Q: The target is a blue (type 1) copper domain-containing protein from Prochlorococcus: MRSLLLLPLLLGFSFPANAKSETYFIDVSAESIENYILSGKDKNGSVSGNDPTVTVNKGDTIVFNVDAFSHPFYIKTEFSRGGGDQVTKGTLSGNPGTQDGKLSWNTTGVSAGKYYYVCSPHAPFGMGGSIIVE

The starting binder is a nanobody, numbered sequentially along its chain: QVQLVESGGALVQPGGSLRLSCAASGFTFSIYIMRWYRQAPGKEREWVAGIAGGTGDTKYEDSVKGRFTISRDDARNTVYLQMNSLKPEDTAVYYCAKRANGPDSPGYFYWGQGTQVTVSS

Predicted starting complex, target first:
Amino acid sequence: MRSLLLLPLLLGFSFPANAKSETYFIDVSAESIENYILSGKDKNGSVSGNDPTVTVNKGDTIVFNVDAFSHPFYIKTEFSRGGGDQVTKGTLSGNPGTQDGKLSWNTTGVSAGKYYYVCSPHAPFGMGGSIIVE
Amino acid sequence: QVQLVESGGALVQPGGSLRLSCAASGFTFSIYIMRWYRQAPGKEREWVAGIAGGTGDTKYEDSVKGRFTISRDDARNTVYLQMNSLKPEDTAVYYCAKRANGPDSPGYFYWGQGTQVTVSS
Repeated sequence: MRSLLLLPLLLGFSFPANAKSETYFIDVSAESIENYILSGKDKNGSVSGNDPTVTVNKGDTIVFNVDAFSHPFYIKTEFSRGGGDQVTKGTLSGNPGTQDGKLSWNTTGVSAGKYYYVCSPHAPFGMGGSIIVE
Repeated sequence: QVQLVESGGALVQPGGSLRLSCAASGFTFSIYIMRWYRQAPGKEREWVAGIAGGTGDTKYEDSVKGRFTISRDDARNTVYLQMNSLKPEDTAVYYCAKRANGPDSPGYFYWGQGTQVTVSS
């Protein structure tokens, strides 16, 4: 698995994709029932705004720092109301449904695909976003 | 434009009660969290209570729990703070607040002008 190193701009080395897992930190807040506000990073750079997509590689860890009073935060396989449909692959650390605390997802063993972060009571209003595991 | 106007501040004796009001306009009031803060002379502004849009869930700073009640009337775009068993340490300017809900200013607060509460004998 070796991408041809064409030219890392003459000054540096472009290393091929490696097996190193990354850890991403994302702050989560909410001021209305319509959306979360995220601020942090993913594999593609900055993550910010209302219900943005978060993209990571399989094996990466996402740490959500939740401060979203009245908006229980879950990581789920479906964009659904309630505390059901939570991810069962990988390792969750912290408290699912937290409104003030950390929820961390280690995606080791997670199939590539689309997952969700969701506010349990407000999913019907679209409160939440996609997590893409590649 | 967001506007918040507080009223109801007064001079009261210890053990007394007051009800503060905050009239809101310029946003969809019913879906937003509304908050009360207070600022005593020489101190930083501190959070007192909050009430969620939608659910109406409430949260209080520990020193006011059981004495203060935050409520809202979405039909009138108004948030209230019922303050009972007032103590001299509750003396402050009370502000109602709304945080911005956008990517450009995620931590920005809109404030009212404040209303003075003074608790002294």

All structures and outcomes here are predictions, untested by experiment.

What do Ile31→Val and Arg35→Ser in the binder's CDR1 do?

A: They bring a large predicted loss. In the parent, Ile31 rests against target Ser32, Ile33 and Glu34, sharing a backbone hydrogen bond with that Ile33, while Arg35 forms a salt bridge with target Glu31. The variant has no reliable placement. Shortening one side chain and removing the other's charge could both contribute.

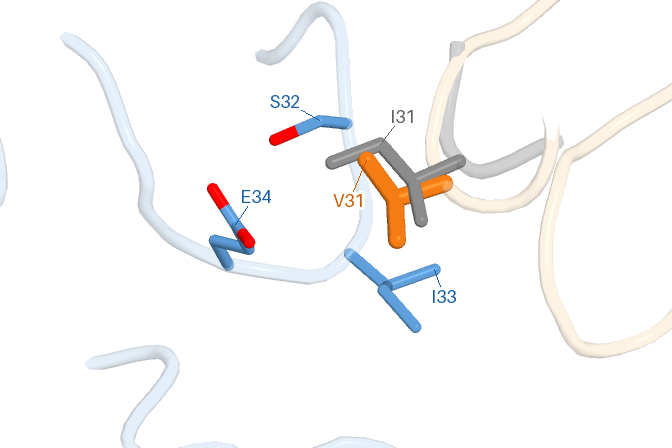
Binder Ile31→Val beside target Ser32, Ile33 and Glu34, with the old side chain gray, the new one orange and target residues blue. Dashes in these pictures mark polar contacts in a single prediction; the discussion ignores those that don't recur across predictions.

Q: What about Ile31→Asp with Asn101→Arg?

A: This variant ranks far lower. The parent's Asn101, in CDR3, touches target Glu31 and hydrogen-bonds to target Asn35. The new arrangement is uncertain, but aspartate near target Glu34 may trade packing for repulsion.

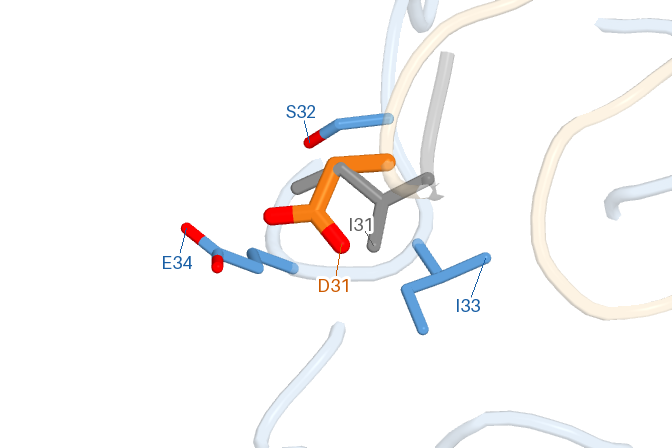
Binder Ile31→Asp near target Ser32, Ile33 and Glu34.

Q: And Ile33→Thr, Gly53→Arg and Arg99→Tyr?

A: They come out far behind in the prediction. Binder Ile33 originally contacts target Glu31 and Phe69, Gly53 grazes target Ile33, and Arg99 makes another salt bridge to Glu31. Tyrosine cannot supply that charge, though without a dependable model the cause stays open.

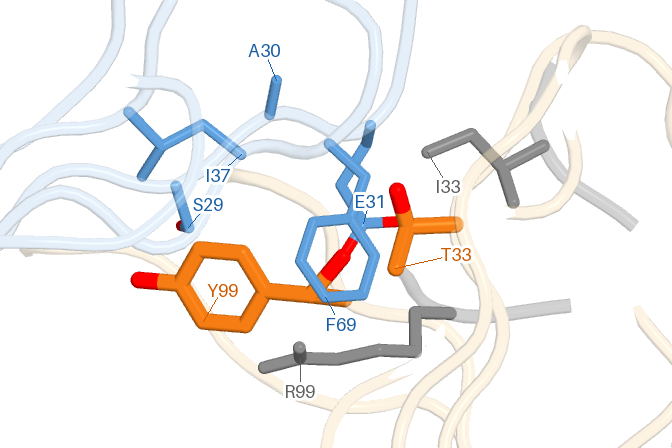
Binder Ile33→Thr and Arg99→Tyr with target Glu31, Ile37 and Phe69.

Q: How do Ile31→Thr and Asn101→Gly fare?

A: The pair is computed to be strongly unfavorable. No clear binding geometry emerges. Threonine may pack less well along target Ser32 to Glu34, and glycine has no side chain to offer target Glu31 or Asn35.

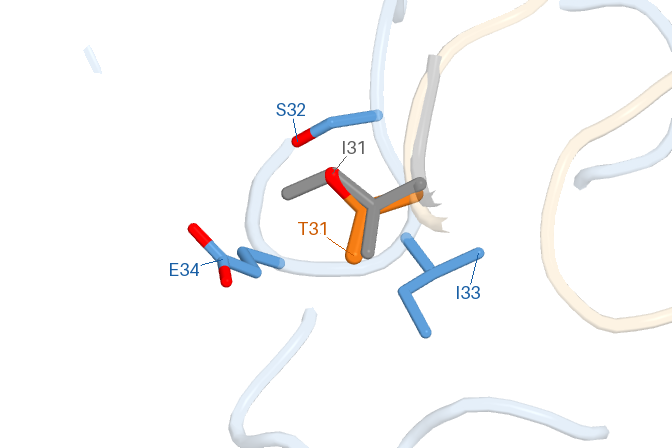
Binder Ile31→Thr alongside target Ser32, Ile33 and Glu34.

Q: What happens with Asn101→Phe and Pro103→Gly?

A: The result is a predicted loss. Phenylalanine lacks asparagine's hydrogen-bonding group, and replacing the proline that lies against target Gly49 may loosen CDR3. Both explanations are tentative, since the variant cannot be positioned with confidence.

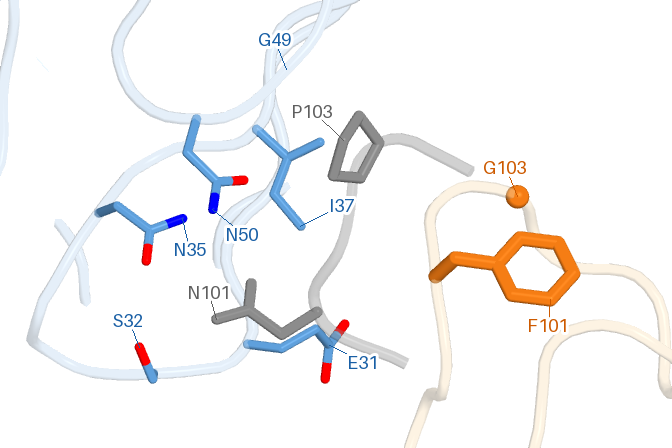
Binder Asn101→Phe and Pro103→Gly, overlaid on the parent's pose, near target Glu31, Asn35 and Gly49.

Q: What about Ile33→Met with Arg99→His?

A: This variant ranks higher and becomes the parent. Binder Met33 keeps the backbone hydrogen bond to target Glu31 but loses isoleucine's packing against Glu31 and Phe69. His99 still touches Glu31, without the salt bridge. These contacts do not explain the gain.

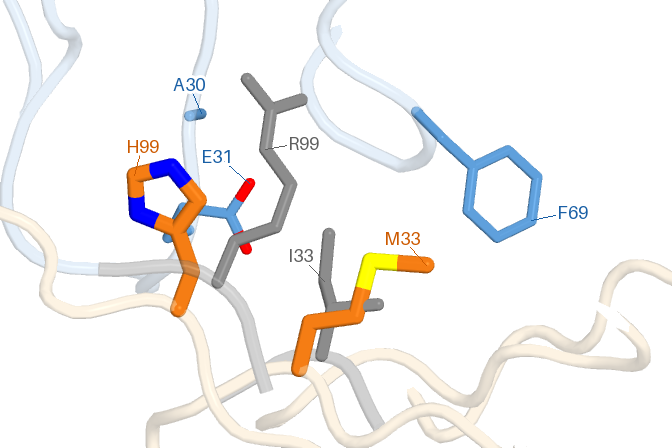
Binder Ile33→Met and Arg99→His with target Ala30, Glu31 and Phe69.

Q: And Tyr32→Phe, Thr55→Asn and Thr58→Gly?

A: They are predicted to destabilize the complex greatly. In the parent, Tyr32 leans on target Ser32, while in CDR2 Thr55 hydrogen-bonds to target Ser70 and Thr58 brushes target Phe69. The variant's contacts are unresolved, but altered hydrogen bonding or a more flexible backbone might be responsible.

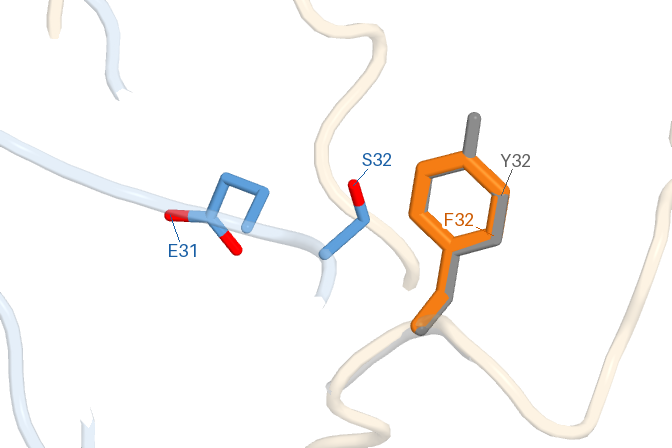
Binder Tyr32→Phe, overlaid on the parent's pose, beside target Glu31 and Ser32.

Q: What do Ile31→Phe and Asp57→Pro do?

A: They rank far lower. Phe31 keeps the backbone bond and reaches target Phe125, but leaves Ser32. Pro57 still meets target Phe69, now joined by binder Ala52, yet binder positions 55 and 57 both lose their hydrogen bonds to target Ser70. The added nonpolar contact apparently cannot compensate.

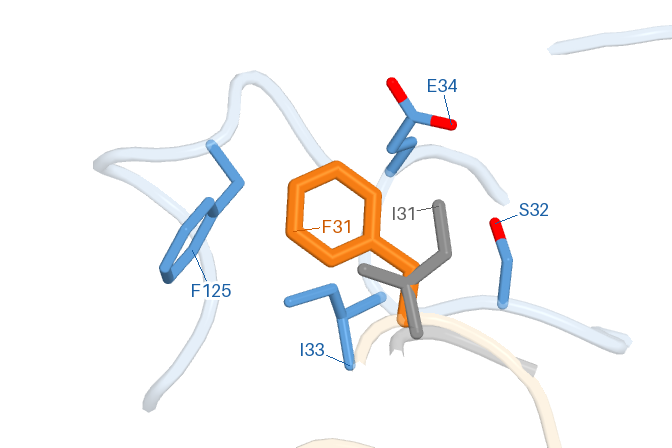
Binder Ile31→Phe among target Ser32, Ile33, Glu34 and Phe125.

Q: How about Thr55→Tyr, His99→Glu and Asn101→Ala?

A: The variant comes out behind in the prediction. Tyr55 exchanges the hydrogen bond to target Ser70 for contact with target Pro121. Ala101 sits against target Glu31, which this parent's Asn101 only skims. Glu99 puts a negative charge beside that same glutamate, so repulsion plausibly contributes.

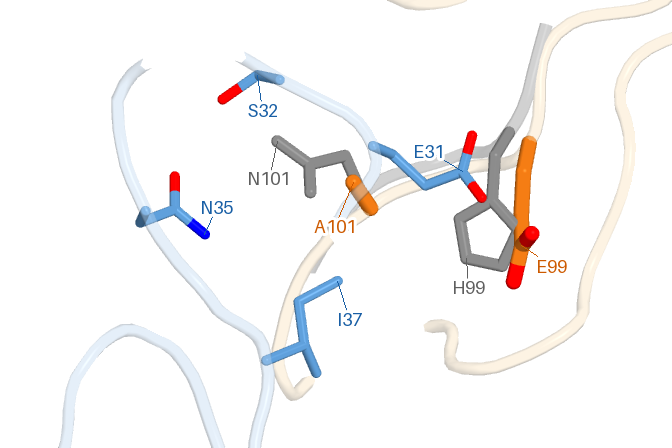
Binder Asn101→Ala and His99→Glu near target Glu31, Asn35 and Ile37.

Q: And Tyr32→Lys, Arg35→Tyr and Gly54→Tyr?

A: Together they give a large predicted loss. Tyr35 cannot form the salt bridge to target Glu31, Lys32 lacks the ring that may support contact with target Ser32, and Tyr54 adds bulk where glycine grazes target Ile33. With no trustworthy structure, any of these could matter.

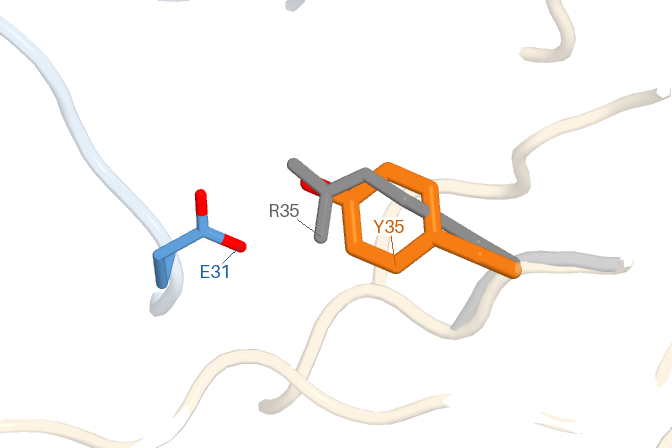
Binder Arg35→Tyr, overlaid on the parent's pose, beside target Glu31.

Q: What comes of Asn101→Tyr, Asp104→Asn and Pro106→Arg?

A: They are predicted to stabilize the complex, and all three carry forward. Where asparagine makes only glancing contacts, Tyr101 hydrogen-bonds to target Ser29 and lies against Glu31 and Ile37, a mixed surface suited to a ring with a polar tip. Binder His99 gains a hydrogen bond to Glu31, and Ser105 bonds to the backbone of target Leu38 and Gly49. Positions 104 and 106 make no lasting contact before or after, but may reshape the loop, so tyrosine cannot take sole credit.

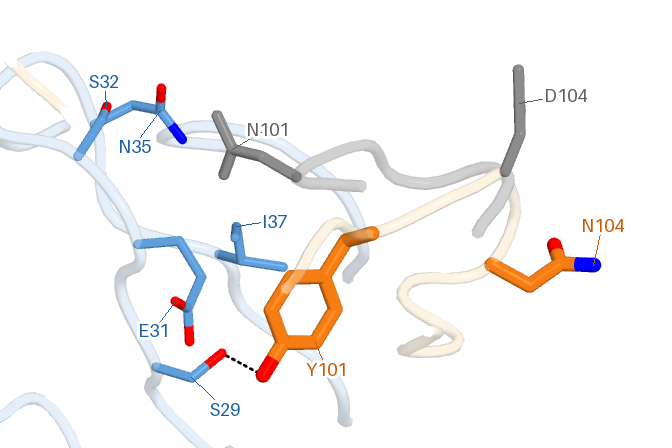
Binder Asn101→Tyr and Asp104→Asn with target Ser29, Glu31 and Ile37.

Q: What about His99→Arg with Gly107→Asn?

A: This is a predicted gain, making it the new parent. Arg99 replaces histidine's hydrogen bond with the original salt bridge to target Glu31. Position 107 has no persistent contact either way, so charge pairing is the likelier cause, although the substitutions are not separated.

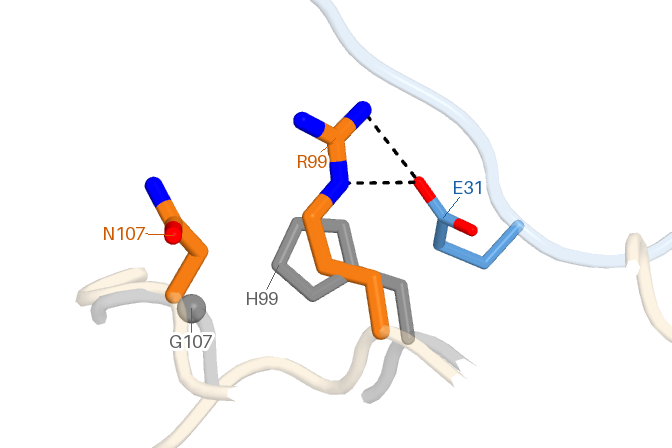
Binder His99→Arg and Gly107→Asn with target Glu31.

Q: How do Tyr101→Asp and Pro103→Asn fare?

A: They are computed to be highly unfavorable. Asp101 gives up tyrosine's contacts with target Ser29, Glu31 and Ile37, perhaps because it is short and repelled by Glu31. Asn103 loses proline's faint touch on target Ser48. Binder Ser105's hydrogen bonds also vanish, suggesting that the loop's contacts depend on one another.

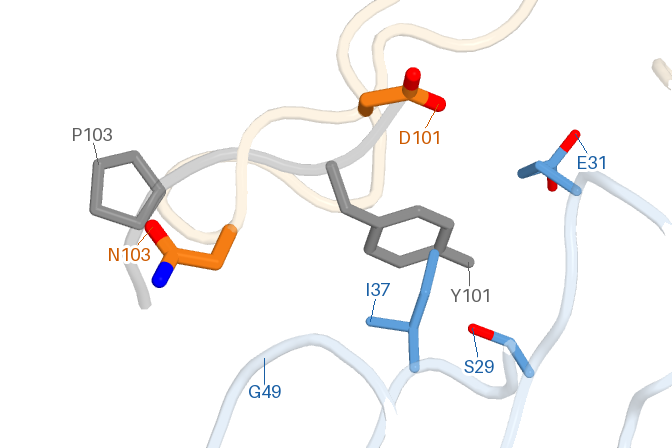
Binder Tyr101→Asp and Pro103→Asn with target Ser29, Glu31, Ile37 and Gly49.

Q: And Met33→Tyr, Tyr101→Ser and Asn104→Ser?

A: The variant falls far behind in the prediction. Tyr33 preserves the backbone bond to target Glu31, but Ser101 scarcely reaches that residue and loses target Ser29 and Ile37. Position 104 loses its light contact with target Ser39 and Ser48, and binder Ser105's bonds disappear again. A hydroxyl at 101 seems insufficient without the ring's reach.

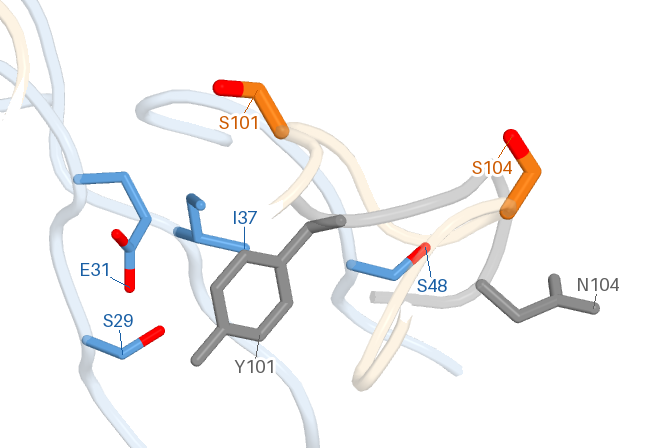
Binder Tyr101→Ser and Asn104→Ser with target Ser29, Glu31, Ile37 and Ser48.

Q: What do Arg35→Asn and Arg99→Tyr do?

A: They rank much lower. Both arginines pair with target Glu31 in the parent, and both replacements are neutral. Losing those salt bridges is a likely explanation, though the modelled complex is too uncertain to show the new contacts.

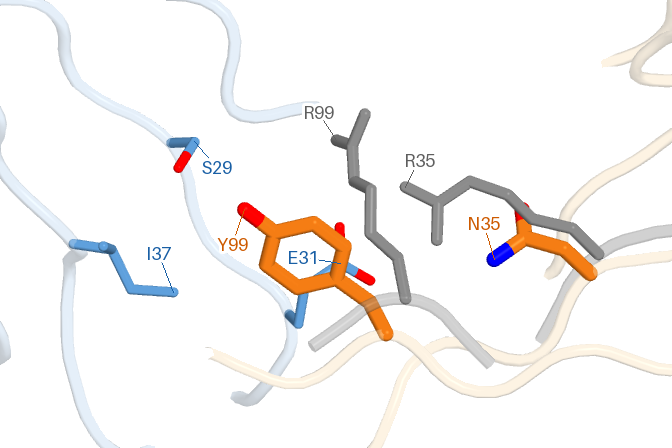
Binder Arg99→Tyr and Arg35→Asn near target Ser29, Glu31 and Ile37.

Q: Which design ranks highest overall?

A: The one carrying Ile33→Met, Asn101→Tyr, Asp104→Asn, Pro106→Arg and Gly107→Asn, with Arg99 restored. It comes out far ahead of the start, and its predicted interface is moderately confident.

Its sequence is: QVQLVESGGALVQPGGSLRLSCAASGFTFSIYMMRWYRQAPGKEREWVAGIAGGTGDTKYEDSVKGRFTISRDDARNTVYLQMNSLKPEDTAVYYCAKRAYGPNSRNYFYWGQGTQVTVSS

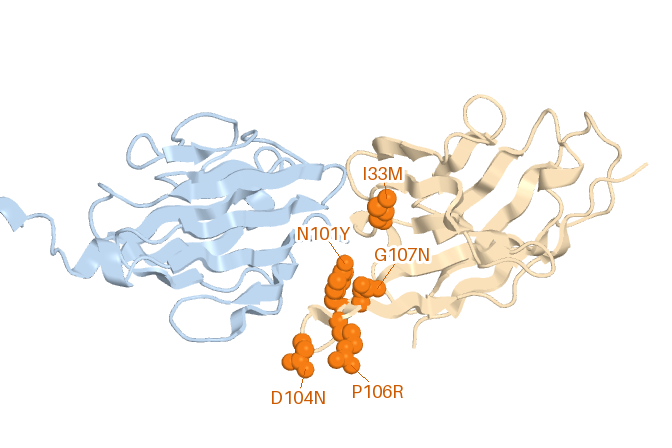
The final complex, with the target pale blue, the binder pale orange and side chains that differ from the start as orange spheres.

Q: What does this target want from a binder?

A: The predictions favor surrounding target Glu31 with positive charge from binder Arg35 and Arg99, plus a backbone hydrogen bond from position 33. In CDR3, they favor tyrosine at 101, spanning target Ser29 and Ile37, and Ser105 bonding to the target backbone. In CDR1, nonpolar Ile31 and aromatic Tyr32 cover the target loop from Glu31 to Glu34. In CDR2, small polar Thr55 and Asp57 engage target Ser70, while Asp57 and Lys59 lie against target Phe69.

Because the substitutions come in groups, individual preferences remain inferences. Still, the predictions argue against replacing binder Ile31, neutralizing Arg35, placing acids at 99 or 101, shrinking Tyr101, or giving up the hydrogen bonds to target Ser70.